Designing a minibinder against a YfcL family protein

Target, a YfcL family protein from Pseudomonadota: MSSTSSFIEYGEQLDQRLRDMERNVPEEQLFAYSYLMGHISLVTYEEGTDVAEFNLRMNEAIEQAFNVDRLSEDDKSLISHLWHQIKA

Starting binder: MTLEEFEKLARKVLDKMNLTEEEKEEIIEELKEEFEELKKKGEIDEVLVYHLAFGAVVKEKAKR

Predicted complex (target, then binder):
């Protein structure tokens, strides 16, 4: 029973990758990075089993958040692009 | 970074989130207090501001 370990480890890897990437981006892109990192953090600390479940929960969280938050189309596009760039 | 610049950046985050005006103002006041303490410890950059603001949003939504 080590599924929780791989779920958490994956979330931490995603977070670190975004932290590395954000150091070289213009200020106007920082919202999208922080937004995605926040969702990764929330999902990481839910009970989960593996990478596939993590990605499923992320897709659901992003879809739901896009429906309620006040994001521009440019925001949504960049957030979606970043998510697809970093996920396994 | 000045307090005015800090607040302006933080509001860019908050305005994009599903928050009431009351929630935004509560968050802003808490962030301003945090800014004053952080300024004593060193420089505050834009990356930190966005992380602080989003962290406050997550914390506020957890109260619901």
């Amino acid at each position: 029973m080590s599924s929780t370990s791989s779920f958490i480890e994956y979330g931490e890897q995603l977070d670190q990758r975004l932290r590395d990437m954000e150091r070289n981006v213009p200020e106007e892109q920082l919202f999208a990075y922080s937004y995605l990192m926040g969702h990764i953090s929330l999902v990481t600390y839910e009970e989960g089993t593996d990478v596939a479940e993590f990605n499923l929960r992320m897709n659901e969280a992003i879809e739901q958040a896009f429906n309620v938050d006040r994001l521009s189309e440019d925001d949504k596009s960049l957030i979606s692009h970043l998510w697809h760039q970093i996920k396994a | 970074m000045t307090l005015e610049e800090f607040e302006k950046l933080a509001r860019k985050v908050l305005d994009k989130m599903n928050l009431t005006e009351e929630e935004k103002e509560e968050i802003i006041e808490e962030l301003k207090e945090e800014f004053e303490e952080l300024k004593k410890k060193g420089e505050i950059d834009e990356v930190l501001v966005y992380h602080l603001a989003f962290g406050a949003v997550v914390k506020e939504k957890a109260k619901r």

Every structure and outcome here is computed, with no experimental measurement behind it.

Trial 1. Q: Is combining K16E and V58K in the starting binder, the first reference, bad news for binding? A: Yes, predicted binding suffers badly. In the reference, binder Lys16 in helix 1 rests against target Phe31, forms a salt bridge with Asp75 and shares a backbone hydrogen bond with Arg70. Binder Val58 in helix 3 touches target Leu42. The variant has no reliable bound pose. Reversing the charge beside Asp75 and adding one beside nonpolar Leu42 could both contribute.

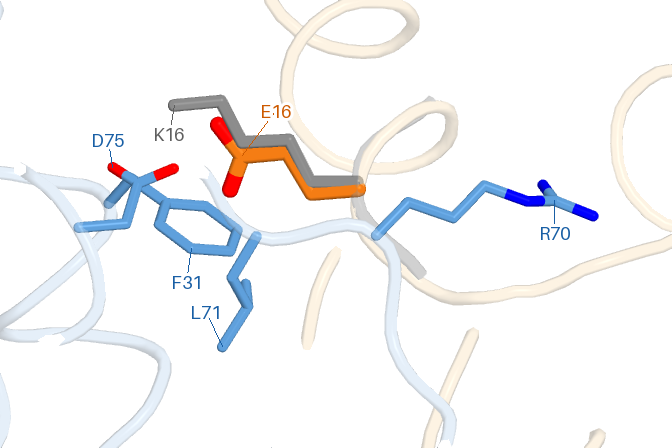
K16E, laid onto the reference pose near target Phe31, Arg70, Leu71 and Asp75, with the old side chain gray, the new one orange and target residues blue. The close-ups each come from a single predicted structure, whose polar contacts are dashed; the text goes by what most predictions agree on, which may be fewer bonds.

Trial 2. Q: Predict the consequence of D15N for target engagement. A: Probably no change, so the reference stays. Binder Asp15 in helix 1 only grazes target Arg70, and asparagine does the same. The negative charge apparently adds little at such a marginal contact.

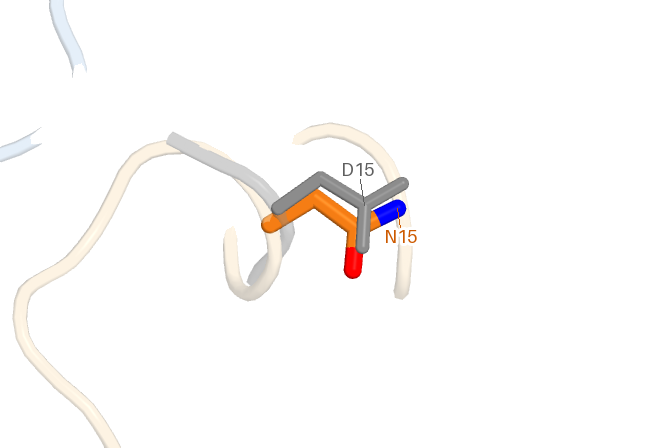
D15N, with no target residue near enough to be drawn.

Trial 3. Q: Does the variant with K16F and Y50F gain or lose affinity? A: It loses a great deal of predicted affinity and cannot be placed confidently on the target. Phenylalanine at binder position 16 cannot form the salt bridge with target Asp75. At position 50, in helix 3, it lacks the hydroxyl that lets tyrosine hydrogen-bond to target Glu27. This trial alone cannot divide the blame.

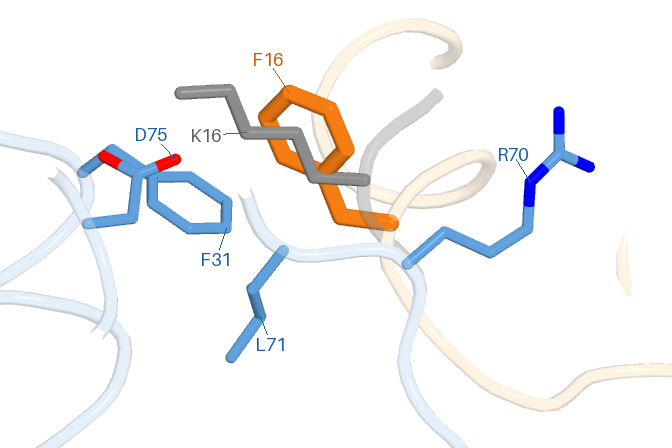
K16F beside target Phe31, Arg70, Leu71 and Asp75.

Trial 4. Q: Do E46Q and Y50P together spell trouble for binding? A: Yes, modelled binding falls sharply. In binder helix 3, Gln46 replaces a like-charge encounter with target Glu27 with a hydrogen bond. Binder Pro50, however, keeps only the contact with target Leu30, giving up Phe31 and the hydrogen bond to Glu27. Binder Lys12 also loses its salt bridge to Glu27, while binder His51 gains contact with target Ser34. Proline tends to disrupt helices, which may outweigh any benefit from glutamine.

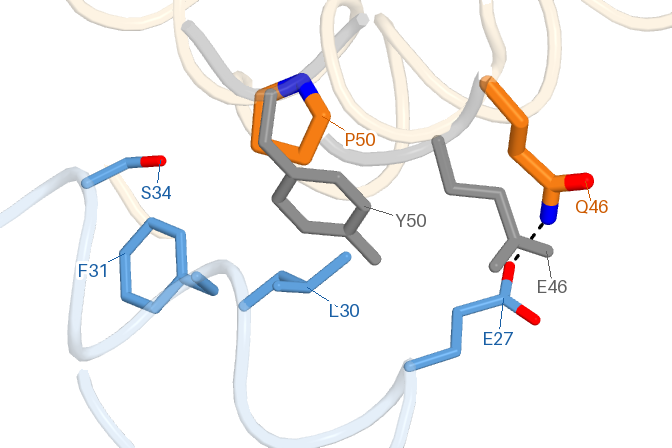
Y50P and E46Q with target Glu27, Leu30, Phe31 and Ser34.

Trial 5. Q: Predict what Y50F alone does to engagement. A: Probably weaker engagement. The binder's ring still lies against target Leu30 and Phe31 and now touches Ser34, but its hydrogen bond to Glu27 is gone. Binder Met17 also loses contact with target Phe31. Either the missing hydroxyl or the altered packing could account for the decline.

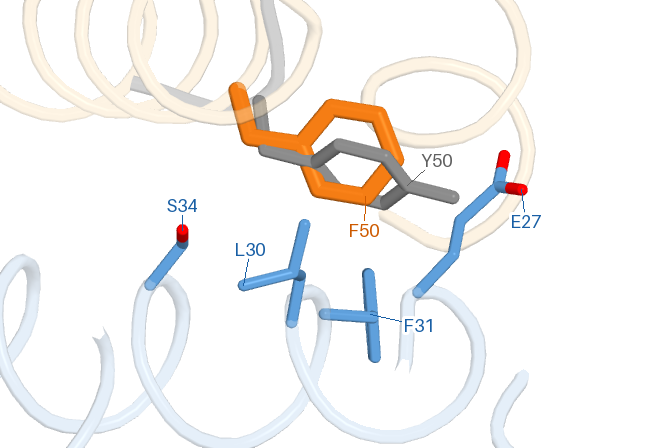
Y50F among target Glu27, Leu30, Phe31 and Ser34.

Trial 6. Q: Tell me whether the K16S variant gains or loses affinity. A: It is predicted to lose heavily, and no dependable pose emerges. Serine is short and uncharged, a poor substitute for a lysine that lies along target Phe31 and pairs with Asp75. This single substitution suggests that binder Lys16 anchors the interface.

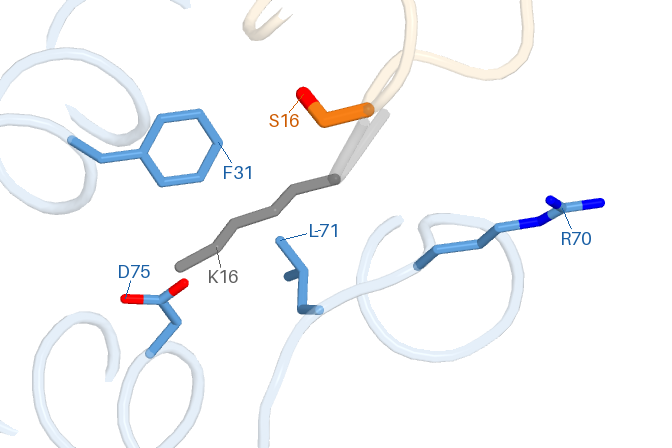
K16S near target Phe31, Arg70, Leu71 and Asp75.

Trial 7. Q: Is L19E bad news for binding? A: Yes, computed binding suffers. Binder Leu19, in the loop after helix 1, makes a backbone hydrogen bond with target Arg70, whereas glutamate merely brushes that residue. No salt bridge appears despite the opposite charges. Leucine may help hold the loop in shape for the hydrogen bond.

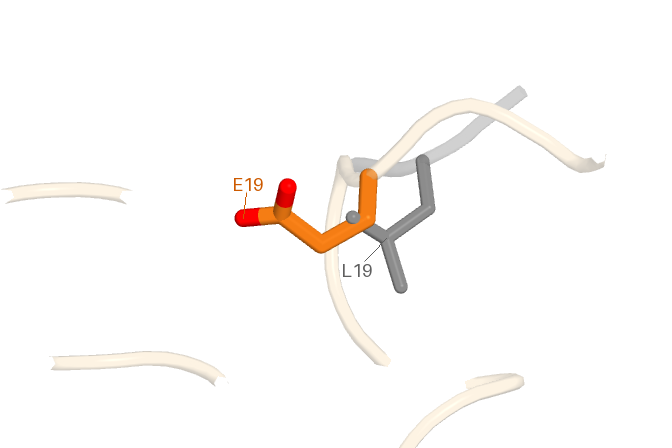
L19E, with no target residue within drawing range.

Trial 8. Q: What does L9V mean for target engagement? A: Probably no change, and it is not kept. Leucine and valine at this binder helix 1 position both scarcely reach target Glu27. Binder Tyr50 loses its hydrogen bond to Glu27 at no evident cost, so that bond alone may not explain the Y50F result.

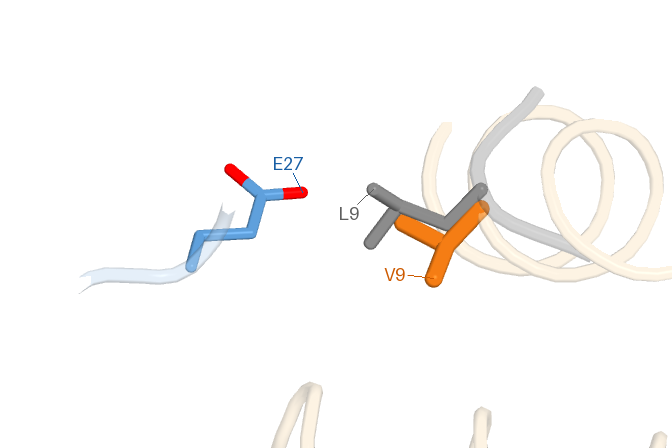
L9V beside target Glu27.

Trial 9. Q: Does affinity rise or fall with D15A and K16L? A: Predicted affinity falls steeply, leaving no trustworthy pose. Leucine at binder position 16 could in principle cover target Phe31, but it offers Asp75 no charge. Given the earlier tolerance of D15N, losing the lysine is the likelier cause, although D15A is not tested alone.

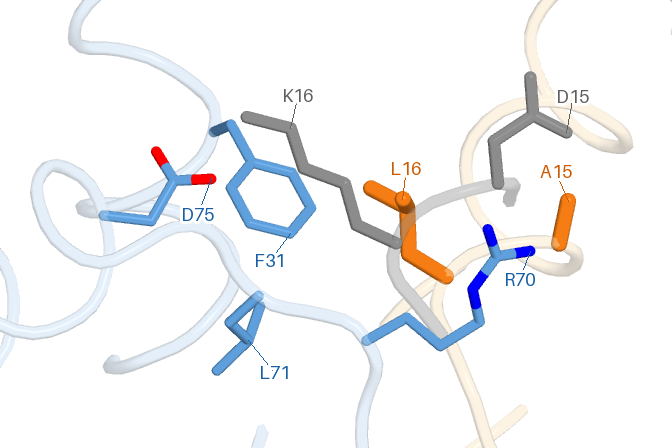
K16L and D15A with target Phe31, Arg70, Leu71 and Asp75.

Trial 10. Q: Does N18A hurt binding? A: No, the prediction is neutral, and the reference stands. Like asparagine, alanine in this binder loop touches target Val68 and makes a backbone hydrogen bond with Asp69. The side-chain amide therefore seems dispensable.

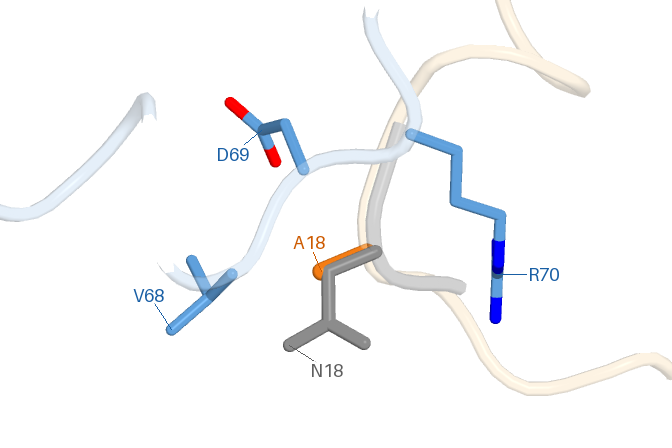
N18A next to target Val68, Asp69 and Arg70.

Trial 11. Q: Predict the consequence of E46L with V58M for engagement. A: Probably stronger engagement, and this variant becomes the reference. Binder Leu46 still touches target Glu27 but no longer confronts it with a negative charge. Binder Met58, longer and more flexible than valine, keeps target Leu42 and reaches Gly38 and His39. Elsewhere, binder Met17 gains contact with target Asp69, and binder Tyr50 loses its hydrogen bond to Glu27. Reduced repulsion and fuller packing are both plausible reasons, but neither substitution is isolated.

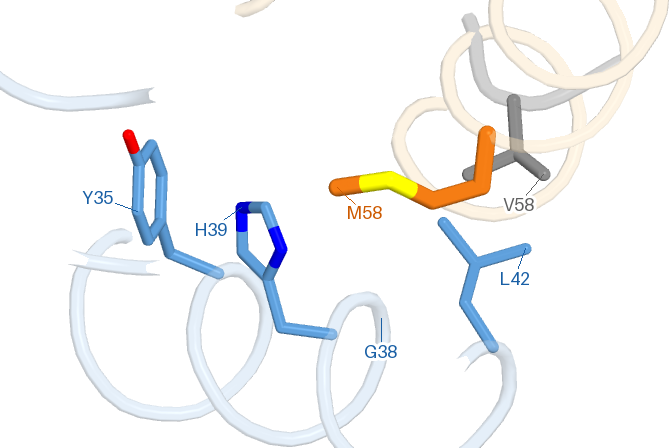
V58M with target Tyr35, Gly38, His39 and Leu42.

Trial 12. Q: Tell me whether adding K24V gains or loses affinity. A: Neither; expected affinity is about the same, and Lys24 stays. This binder helix 2 lysine sits near the similarly charged target Arg70, while valine makes no lasting target contact. Any repulsion relieved here seems too weak to matter.

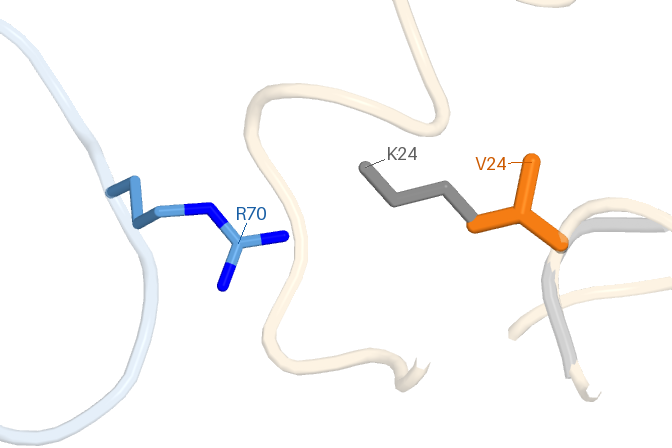
K24V near target Arg70.

Trial 13. Q: Is N18I bad news for binding? A: Yes, predicted binding weakens. Binder Ile18 keeps the contact with target Val68 and the backbone hydrogen bond with Asp69, and adds packing against Asp69. However, neighbouring binder Leu19 loses its backbone hydrogen bond to target Arg70. Since alanine is tolerated here, the bulky, branched isoleucine may be shifting the loop.

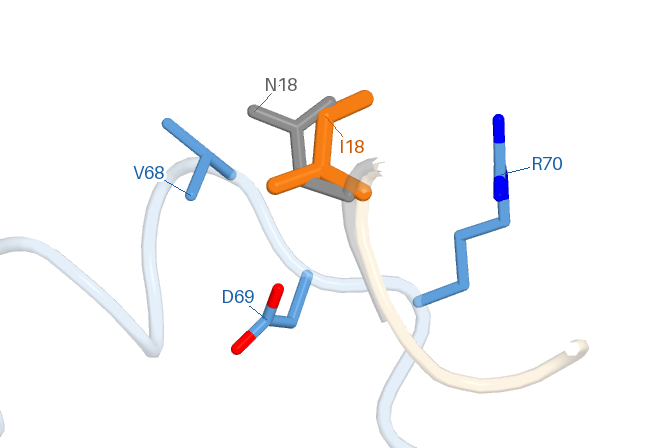
N18I alongside target Val68, Asp69 and Arg70.

Trial 14. Q: Predict how K12E affects engagement. A: Probably stronger engagement, and the substitution joins the reference. Binder Lys12 in helix 1 pairs with target Glu27 in the starting design, but by now it has no steady target contact, and glutamate makes none either. Binder Lys16 and Met17 lose packing against target Asp75 and Asp69, respectively, though the Lys16 salt bridge survives. These contacts do not explain the gain.

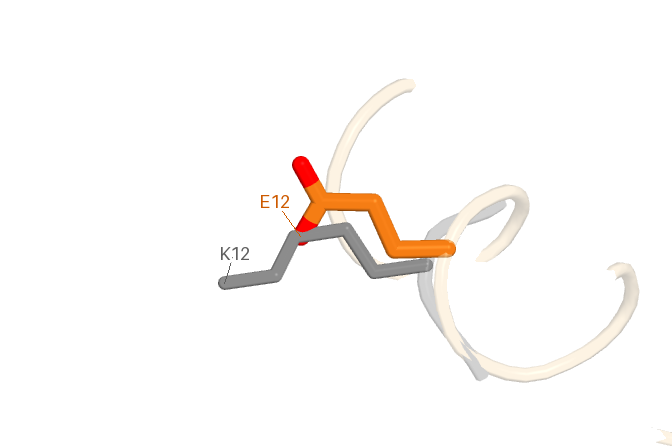
K12E, with no target residue close enough to show.

Trial 15. Q: Does the F54V variant gain or lose affinity? A: It gains predicted affinity and becomes the reference. Binder Phe54 in helix 3 lies against target Phe31, Ser34 and Tyr35. Valine keeps Phe31 and Ser34 but lets go of Tyr35, and binder Leu46 loses contact with target Leu30. A compact side chain may let the helices sit together more comfortably, though the contacts alone do not establish this.

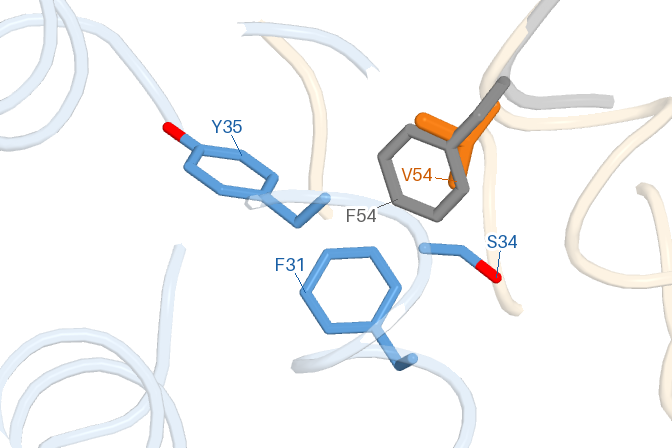
F54V facing target Phe31, Ser34 and Tyr35.

Trial 16. Q: Are K16S and Y50Q together bad for binding? A: Yes, modelled binding suffers. Binder Ser16 retains the backbone hydrogen bond with target Arg70 but loses Phe31 and the Asp75 salt bridge. Binder Gln50 only skims target Leu30, Phe31 and Ser34, whereas tyrosine presses against Glu27, Leu30 and Phe31. Binder Met17 and Leu19 also lose their backbone hydrogen bonds to Arg70. Both substitutions uncover the target's nonpolar patch, so both may contribute.

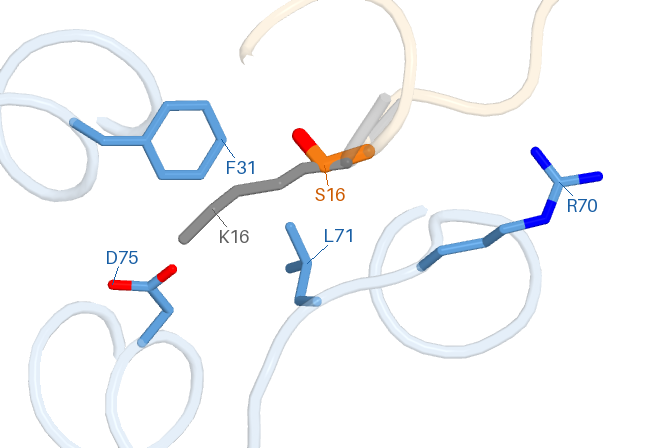
K16S with target Phe31, Arg70, Leu71 and Asp75.

Trial 17. Q: What is the consequence of A62L for engagement? A: Probably no change, so the reference holds. Binder Ala62, near the end of helix 3, hardly reaches target Leu42, while leucine settles against both Leu42 and Tyr45. The added contact brings no clear benefit, perhaps because it lies at the edge of the interface.

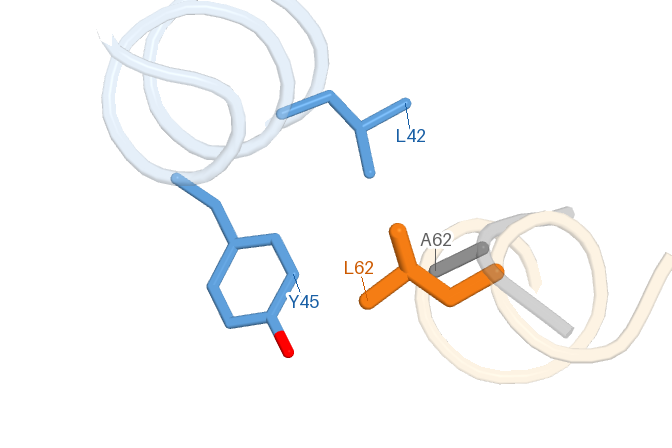
A62L beside target Leu42 and Tyr45.

Trial 18. Q: Tell me whether the variant with V54Y and M58A gains or loses affinity. A: It loses predicted affinity by a wide margin. Binder Tyr54 keeps target Ser34, reaches Tyr35 and Gly38 and hydrogen-bonds to His39, but leaves Phe31. Binder Ala58 retains only target Leu42. Binder Leu46 regains target Leu30, while binder Leu19 loses its backbone hydrogen bond to target Arg70. Extra bulk at position 54, lost reach at position 58, or both could be responsible.

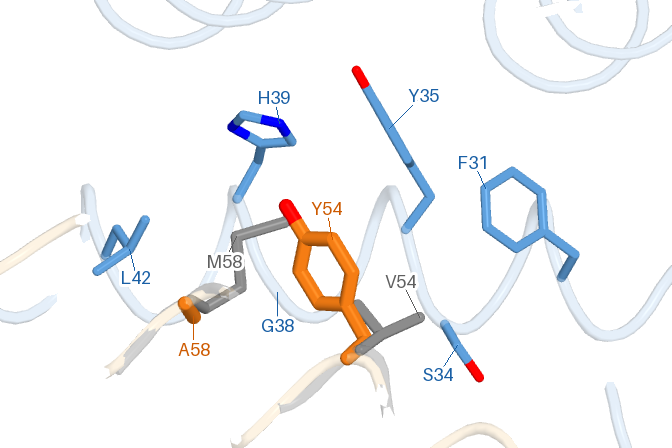
V54Y and M58A with target Phe31, Ser34, Tyr35, Gly38, His39 and Leu42.

The best design is the reference from trial 15, which carries K12E, E46L, F54V and V58M. It has a confidently modelled interface and is predicted to bind far better than the starting binder.

Final sequence: MTLEEFEKLAREVLDKMNLTEEEKEEIIEELKEEFEELKKKGEIDLVLVYHLAVGAVMKEKAKR

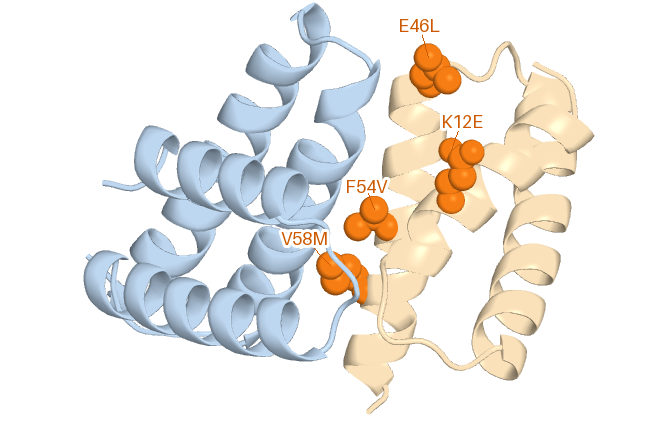
The whole final complex, with the target pale blue, the binder pale orange and the side chains changed by K12E, E46L, F54V and V58M as orange spheres.

For this target, the predictions favor a binder that covers the nonpolar patch around Leu30 and Phe31 and holds the loop from Val68 to Arg70. Lysine suits binder position 16, apparently because its hydrocarbon stem meets target Phe31 while its charge meets Asp75. Every variant lacking it fares worse. Binder Val13, Met17 and Tyr50 also cover Phe31, with tyrosine preferred even over phenylalanine at position 50. In the binder loop, the predictions favor asparagine or alanine at 18 and leucine at 19, which preserve the backbone hydrogen bonds to target Asp69 and Arg70.

Along binder helix 3, they favor compact valine at 54 and, as a pair, uncharged leucine at 46 beside target Glu27 and long methionine at 58 reaching target Gly38, His39 and Leu42. Binder His51 and Lys61 supply polar links to target Glu22 and Asp69, respectively, though neither is tested. Glutamate is favored at binder position 12 for reasons that remain unclear. The changes to avoid in the binder are replacing Lys16 or Tyr50, putting isoleucine at 18 or glutamate at 19, and combining tyrosine at 54 with alanine at 58.